# A nanobody against a Triparma methyltransferase domain protein

Our target was the methyltransferase small domain-containing protein from Triparma.

Target sequence: MPKLSPSSYALQLSAASTLTKTLRCNLPTLSHFNYIDYSNFYEPSDDTFLMCDALSLDMPSHSPKRILELGSGSGCNIVHAACLCSPESCFALDVNPLAVEATLKTWEANEIEGVEFTVHRSDLLGKGTEAWWPSIDCVIFNPPYVPTPDEEVGGEGIEASWAGGEDGRRVIDRALPDIWKLLKVGGVLYMIVVDDNKPLELINKHSEEYGVEGSVLVRRQARNEFLSVLKMVKTR

Starting nanobody, numbered sequentially along the chain: QLQLVESGGGLVQAGGSMRLSCAASRNYYFDVMGWHRQAPGKQRELVAKISSLMIYYADSVKGRFTISRDNTKNTVYLQMNSLKVEDTAVYYCAARRRRSLEDYWGQGTQVTVSS

Predicted complex (target, then binder):
Amino acid sequence: MPKLSPSSYALQLSAASTLTKTLRCNLPTLSHFNYIDYSNFYEPSDDTFLMCDALSLDMPSHSPKRILELGSGSGCNIVHAACLCSPESCFALDVNPLAVEATLKTWEANEIEGVEFTVHRSDLLGKGTEAWWPSIDCVIFNPPYVPTPDEEVGGEGIEASWAGGEDGRRVIDRALPDIWKLLKVGGVLYMIVVDDNKPLELINKHSEEYGVEGSVLVRRQARNEFLSVLKMVKTR
Amino acid sequence: QLQLVESGGGLVQAGGSMRLSCAASRNYYFDVMGWHRQAPGKQRELVAKISSLMIYYADSVKGRFTISRDNTKNTVYLQMNSLKVEDTAVYYCAARRRRSLEDYWGQGTQVTVSS
Repeated sequence: MPKLSPSSYALQLSAASTLTKTLRCNLPTLSHFNYIDYSNFYEPSDDTFLMCDALSLDMPSHSPKRILELGSGSGCNIVHAACLCSPESCFALDVNPLAVEATLKTWEANEIEGVEFTVHRSDLLGKGTEAWWPSIDCVIFNPPYVPTPDEEVGGEGIEASWAGGEDGRRVIDRALPDIWKLLKVGGVLYMIVVDDNKPLELINKHSEEYGVEGSVLVRRQARNEFLSVLKMVKTR
Repeated sequence: QLQLVESGGGLVQAGGSMRLSCAASRNYYFDVMGWHRQAPGKQRELVAKISSLMIYYADSVKGRFTISRDNTKNTVYLQMNSLKVEDTAVYYCAARRRRSLEDYWGQGTQVTVSS
């Protein structure tokens, strides 16, 4: 597949930024959470809201039937997807057992009917997820994308394994190969990135190695960071 | 290395006021910033927190303490009014980057409230 050129990428960034200014989606109900809950799992933020806008913009065009979220947190994004598309099945994974519980609460609070739902603890795509290969139509992924040089990693264990690394791509790079196994041909990944992740390099790397076609779907400035949702399509 | 540096602590009489500041040594975006305190012989407790969705205060400080932040200076403040002897503690600044599992912590600043 031909590489995405820097000039074509710059045009995508500009178009996505302009389009994103017109987007206003309604969020799922989150009123069941309070400040104590948000000390236990990731609180919805600008990245969560940008993902909701991306899903509202794009998911209706292909109406996925089997949707999986990695790192579901509060459950905001997977529930939004379910409300948009009425899929057959949704699956949510999070490494944090309190996020797993939170995701289930959000699912229940939004009274979704006719959709099979599974949520459980996993470190990314762990053991047992092979049963889904290659049956998933859509993956939603809000990774730990913040660059964290090795000298700034303060913890050990799961916290250190979730540090973003020099370009903030350590977790992204670990997850993507397994995501391509999970997706059907024609399946779609929606993934949050920031400019520091060097998304053009990421897109071209996976285009060359895996036959994935990537583009910038939406883009929004959040203070001194530029958030994007990449749409990445498995073409082979 | 990233450092969170608290300032503004010291000795103050009961009923007085004090303002703590915490600045980050790098221009990172922190999604959540807050203040914790640890009194002698007690466990560290959350005092106040500011995020994109909410501001939280512990019941013991509601109405007396105000948290605020200046994102252009990457600084969080704690305005402490009507101070009580029970507010005596080491106050720690904490901050978390977006999609991170770890908080960054300051070294702490002593606040001593005398009767």

Every structure and outcome here came from a model's prediction, and none from an experiment.

## The binder's loops around target residues 42 to 45

We began with Asp31 to Gln and Arg98 to Phe in the binder, and under this variant the predicted interaction was disfavoured. In CDR3, Arg98 had formed a salt bridge with the target's Glu225 and rested against its Tyr42, Asp47, Tyr145 and Leu227, while Asp31 in CDR1 only grazed the surface. The variant could not be placed reliably. Losing a positive charge among acidic residues was a plausible cause, though the mutations were not tested separately.

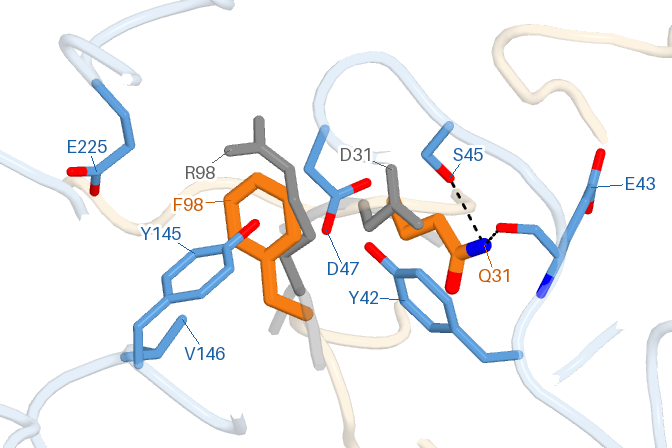
Arg98 to Phe and Asp31 to Gln near target Tyr42, Asp47 and Glu225, with old side chains in gray, new ones in orange and target residues in blue. Each close-up shows one of several predicted models, with close polar atoms joined by dashes; some don't hold up in repeat predictions, and the text doesn't count them.

In round two, Asp31 to Phe with Ser52 to Thr sharply decreased the binder's predicted affinity. Both original residues had lightly brushed the target around Ser45. Perhaps there was little room for larger side chains, but such faint contacts, with no trustworthy model of the variant, left the size of the loss unexplained.

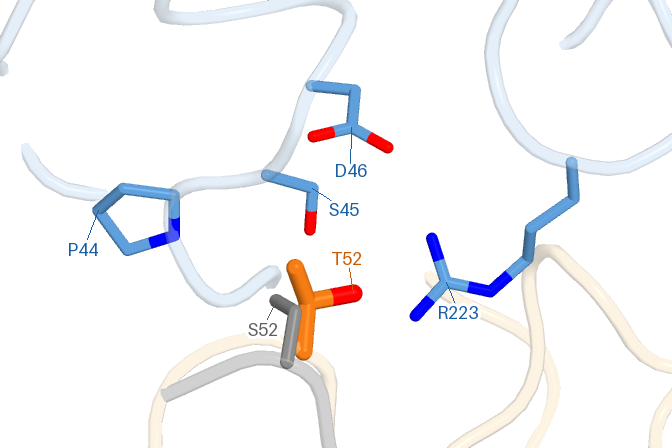
Ser52 to Thr beside target Pro44, Ser45, Asp46 and Arg223.

Next, the Ser51 to Lys variant lost a great deal of predicted affinity. This CDR2 serine had hydrogen-bonded to the target's Glu43. You might expect lysine to suit a glutamate, yet no convincing complex emerged, suggesting that a short hydroxyl fitted where a long charged chain could not.

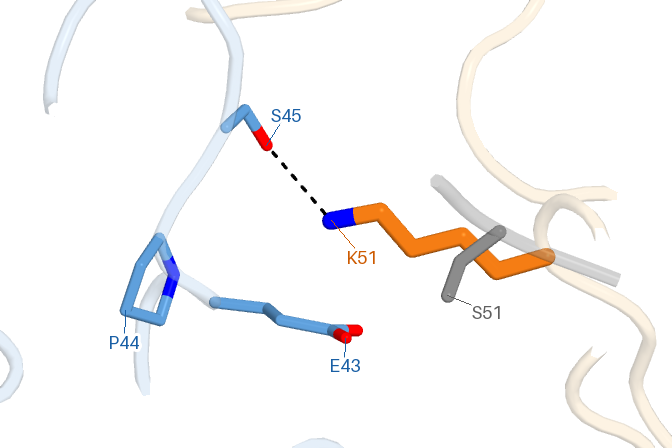
Ser51 to Lys beside target Glu43, Pro44 and Ser45.

Round four's mutation, Arg99 to Thr, seemed to hurt badly in the predictions. This CDR3 arginine had lain along the target's Tyr42 and its loop from Asn142 to Tyr145, hydrogen-bonding to the backbone of Gly71 and Asn142. Threonine was probably too short to reach those partners, and the binder's position became uncertain.

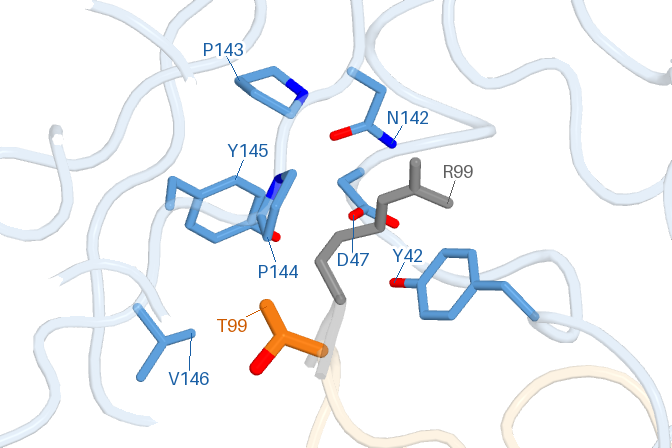
Arg99 to Thr among target Tyr42, Asp47 and Asn142 through Val146.

## CDR1 and the flanking contacts

Under round five's mutations, Asn27 to Thr and Val32 to Ser, the predicted interaction was favoured. The backbone of Asn27 had hydrogen-bonded to the target's Asn224, which Thr27 hardly reached, and residue 32 made no lasting contact in either form. Elsewhere, the binder's Asp31 gained a hydrogen bond to target Tyr42 and its Leu46 met target Tyr35, while its Arg26 lost a salt bridge. The benefit may have come indirectly, from the loop settling differently. Both mutations entered the parent sequence, the best design so far.

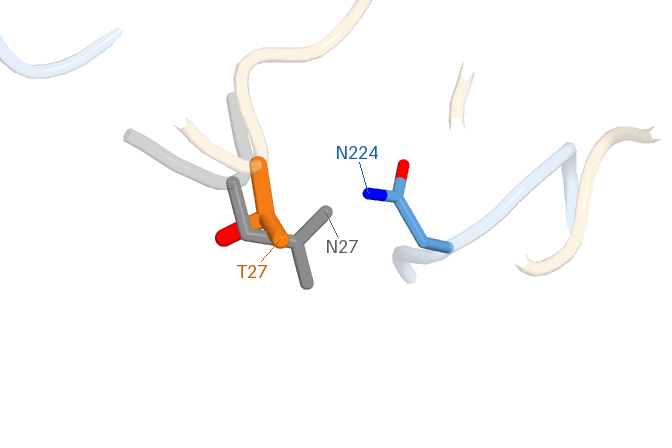
Asn27 to Thr beside target Asn224.

Within this parent sequence, Tyr29 to Lys, Tyr56 to Ile and Arg97 to Leu together greatly decreased computed affinity. Tyr29 had leaned on target Glu225, Tyr56 had packed against and hydrogen-bonded to target Tyr35, and Arg97 had formed a salt bridge with target Glu152. Aromatic surface and a charge pair went at once, and without a dependable structure we could not divide the blame.

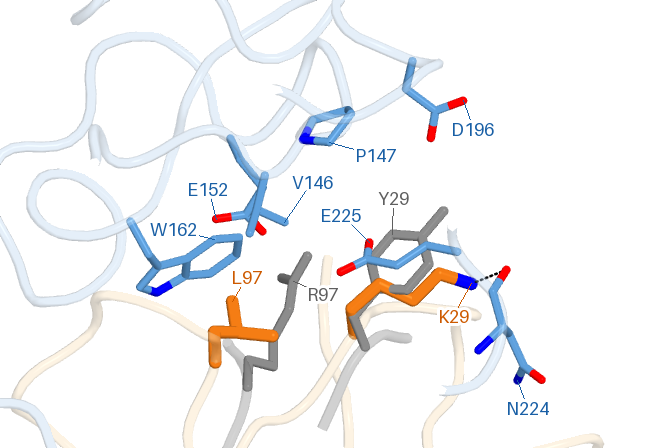
Tyr29 to Lys and Arg97 to Leu, with target Val146, Glu152, Asp196 and Glu225.

## CDR2 and the surface near target Phe49

In round seven, the variant carrying Ser52 to Lys and Arg99 to Trp lost predicted affinity. In the parent sequence, Ser52 now hydrogen-bonded to the target's Asp46 and Arg223. Lysine made a salt bridge with that aspartate and touched target Phe49, but gave up the bond to the arginine. Trp99 covered much the same surface as Arg99 without its backbone hydrogen bonds. New packing and a new charge pair apparently did not repay the polar contacts lost.

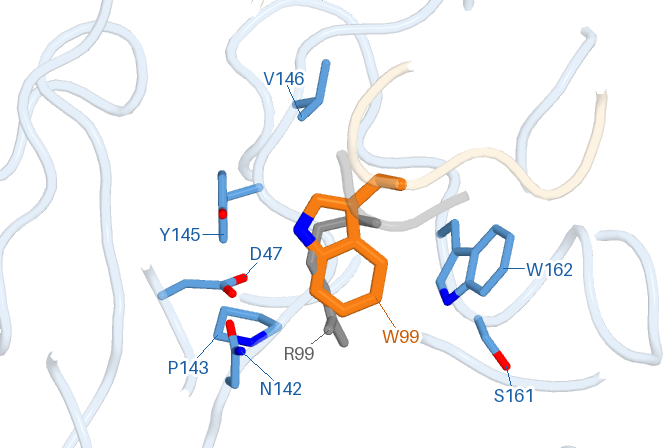
Arg99 to Trp among target Asp47, Asn142, Tyr145 and Trp162.

Leu53 to Tyr with Glu102 to Pro came next, and seemed to hurt modelled binding severely. Leu53 had nestled among the target's Tyr38, Glu43, Pro44 and Phe49, while Glu102 sat near the like charge of target Glu159. Removing that repulsion might have helped, yet no reliable arrangement was found. Tyrosine may have crowded the leucine's site, or proline may have distorted CDR3.

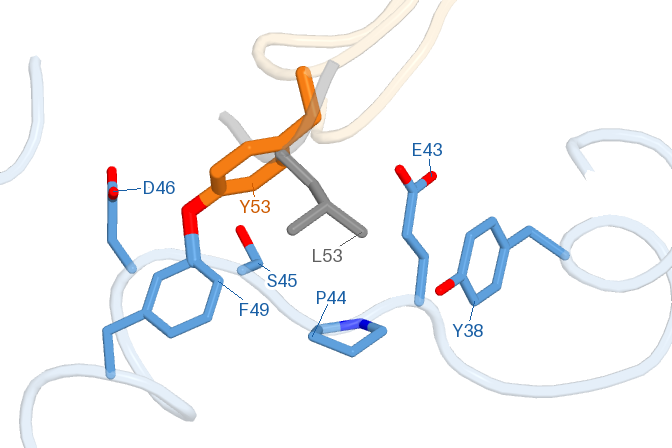
Leu53 to Tyr among target Tyr38, Glu43, Pro44 and Phe49.

## CDR1 and the strand at target Glu225

Under the Tyr29 to Ser variant of round nine, interaction with the target was predicted to be favoured. Tyrosine had simply rested on target Glu225, whereas serine kept that contact and added a hydrogen bond. The backbone of the binder's Phe30 also gained a hydrogen bond to target Arg223, so the smaller residue may have let the loop sit closer. Ser29 joined the parent sequence.

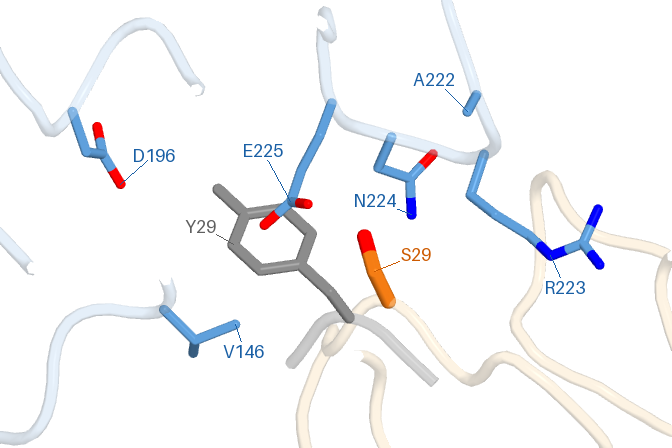
Tyr29 to Ser near target Asp196, Arg223, Asn224 and Glu225.

Round ten combined Ser29 to Tyr, Leu53 to Tyr and Arg97 to Leu, which steeply decreased the binder's expected affinity. Tyr29 traded serine's hydrogen bond for one to target Asp196 and spread over the target's Val146, Pro147 and Val194. Tyr53 lost leucine's contact with target Pro44, and Leu97 touched target Val146 in place of the salt bridge to Glu152. These latter two mutations had each appeared in an earlier large loss, making them suspects, though neither was tried alone.

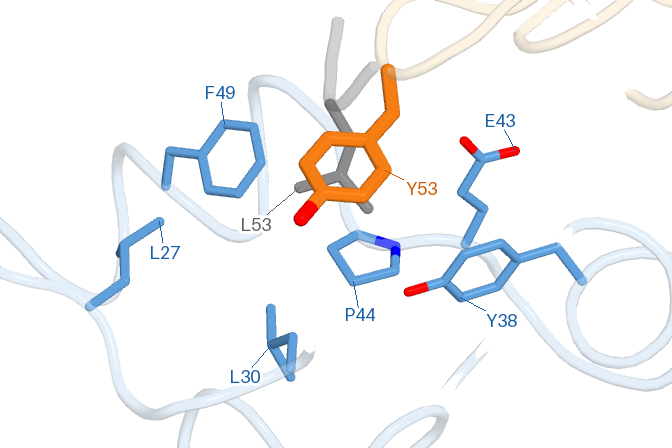
Leu53 to Tyr with target Leu27, Tyr38, Glu43, Pro44 and Phe49.

The variant with Ser29 to Glu and Ser52 to Met lost affinity in the model. Glu29 formed a salt bridge with target Arg223, but replaced a hydrogen bond to target Glu225 with a neighbouring like charge. Met52 lay against the target's Ser45, Asp46 and Phe49 without serine's hydrogen bonds. Either exchange could have accounted for the decline.

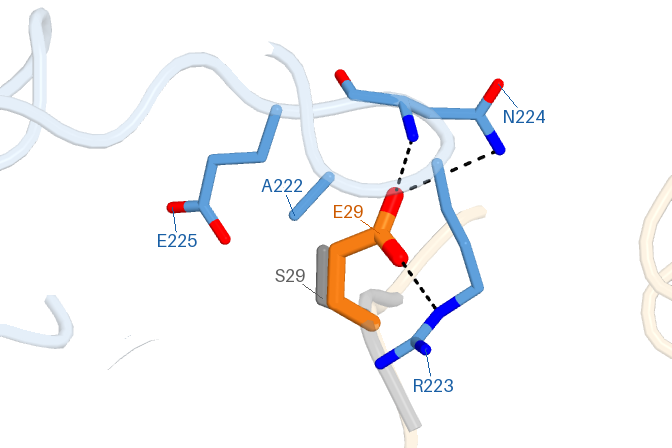
Ser29 to Glu beside target Ala222 through Glu225.

## CDR3, CDR2 and the target's aromatic residues

In round twelve, Tyr28 to His, Lys49 to Tyr and Arg99 to Tyr seemed to hurt predicted binding. His28 lost tyrosine's hydrogen bond to target Glu152, and Tyr49 turned a salt bridge with target Glu43 into a hydrogen bond. Tyr99 kept the bond to the backbone of target Asn142, but lost the one to Pro143 and the salt bridge to Asp47. Together, the changes probably matched this acidic surface less well.

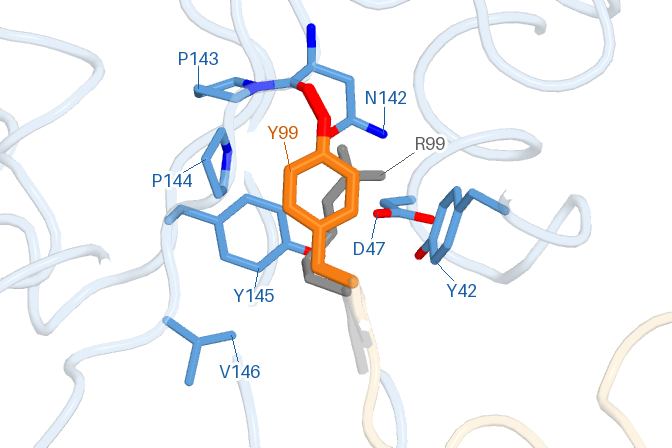
Arg99 to Tyr among target Tyr42, Asp47, Asn142 and Pro143.

Under Leu53 to Val, Arg99 to Leu and Leu101 to Val, the computed interaction was strongly disfavoured, and the binder found no clear placement. Val53 may have fallen short of the target's Tyr38 and Phe49, while a leucine side chain at 99 could offer none of arginine's polar bonds. Leu101 had touched only target Phe41, and its share could not be judged from this round.

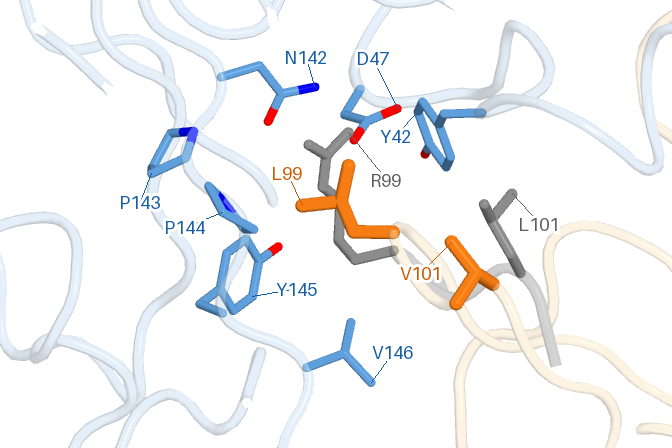
Arg99 to Leu and Leu101 to Val, with target Tyr42, Asp47 and Asn142 through Val146.

Within the binder, Ser52 to Gly alone greatly decreased predicted affinity. It removed the hydroxyl from a residue that had bonded to the target's Asp46 and Arg223 and touched its Phe49, and no credible complex remained. Glycine may also have loosened the loop. Here we had direct evidence that the model depended on this small residue.

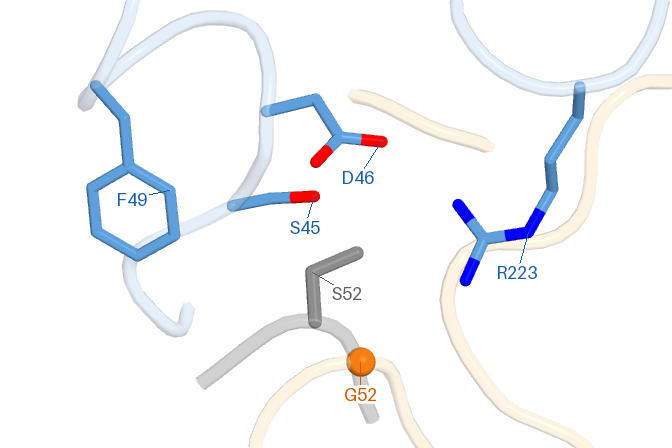
Ser52 to Gly near target Ser45, Asp46, Phe49 and Arg223.

The Leu101 to Val variant of round fifteen roughly kept its predicted affinity. Valine preserved the contact with target Phe41 and also reached Asn40, so a smaller hydrophobic residue seemed sufficient. Looking back, that pointed to positions 53 and 99 in round thirteen. The parent sequence kept its leucine.

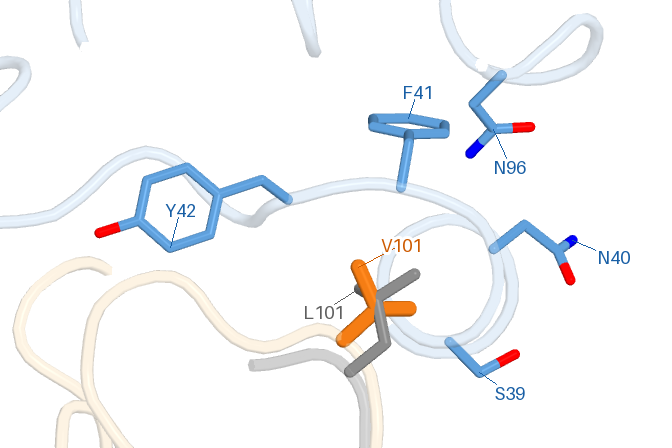
Leu101 to Val beside target Asn40, Phe41 and Tyr42.

Tyr56 to Ile seemed to do almost nothing to modelled binding. Either side chain rested against target Tyr35, suggesting that hydrophobic contact was enough without an aromatic ring. This shifted suspicion for round six towards positions 29 and 97, and the parent sequence stayed unchanged.

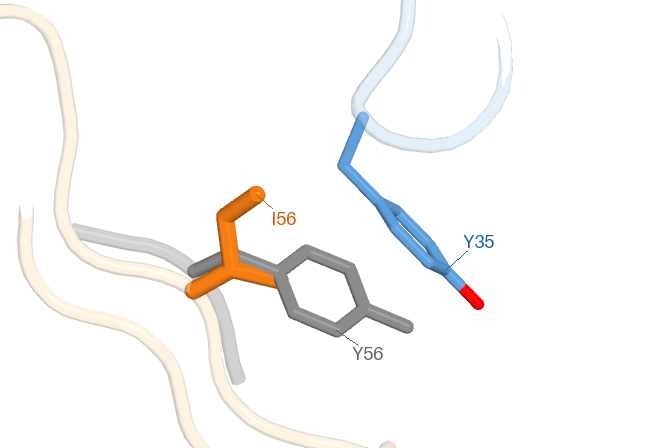
Tyr56 to Ile beside target Tyr35.

## CDR1 near target Arg223, and CDR3 near target Phe41

Under Ser29 to Tyr, Phe30 to Leu and Leu101 to Ile, the predicted interaction was favoured. Tyr29 lay across the target's Tyr145, Val146, Pro147 and Val194, hydrogen-bonded to Asp196, and held Glu225 through a backbone hydrogen bond. Leu30 kept the backbone bond to target Arg223, Ile101 stayed on target Phe41, and the binder's Asp31 exchanged its bond to target Tyr42 for a salt bridge with Arg223.

Why should tyrosine have suited a position where serine had beaten it? Its ring now covered a hydrophobic patch that it had missed going into round nine. Similar contacts had not rescued round ten, however, so context probably mattered, and no single mutation earned the credit. All three were kept.

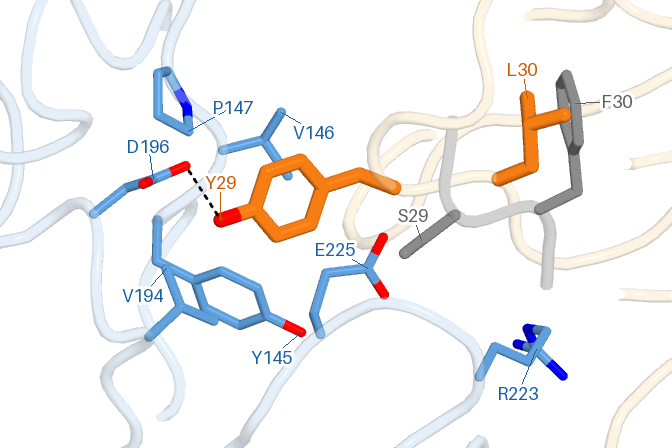
Ser29 to Tyr and Phe30 to Leu, with target Tyr145, Val146, Val194, Asp196, Arg223 and Glu225.

## The whole interface

That variant was the best overall, with predicted binding far better than the start. It carried Thr27, Leu30, Ser32 and Ile101, and had returned to the original Tyr29.

Final sequence: QLQLVESGGGLVQAGGSMRLSCAASRTYYLDSMGWHRQAPGKQRELVAKISSLMIYYADSVKGRFTISRDNTKNTVYLQMNSLKVEDTAVYYCAARRRRSIEDYWGQGTQVTVSS

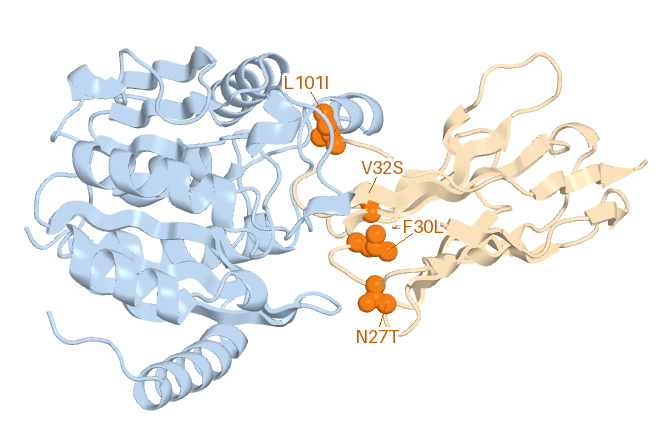
The final complex, with the target in pale blue, the binder in pale orange and side chains that differ from the start as orange spheres.

So what did this target want from a binder? In CDR3, the predictions favoured arginines: Arg97 facing target Glu152, Arg98 facing target Glu225, and most clearly Arg99, reaching the target backbone at Asn142 and Pro143. In CDR2, they favoured small hydroxyl side chains at 51 and 52 and, on evidence from combined mutations, lysine at 49 and leucine at 53.

In CDR1, they favoured a neutral hydrogen-bonding residue at 29, either serine against target Glu225 or tyrosine where its ring could settle by target Val146 and Val194. Binder positions 56 and 101 accepted the other hydrophobic residues tried. The changes to avoid, by these predictions, were replacing the CDR2 serines, resizing Leu53, and trading the arginines at 97 to 99 for uncharged side chains, even ones that covered much the same surface.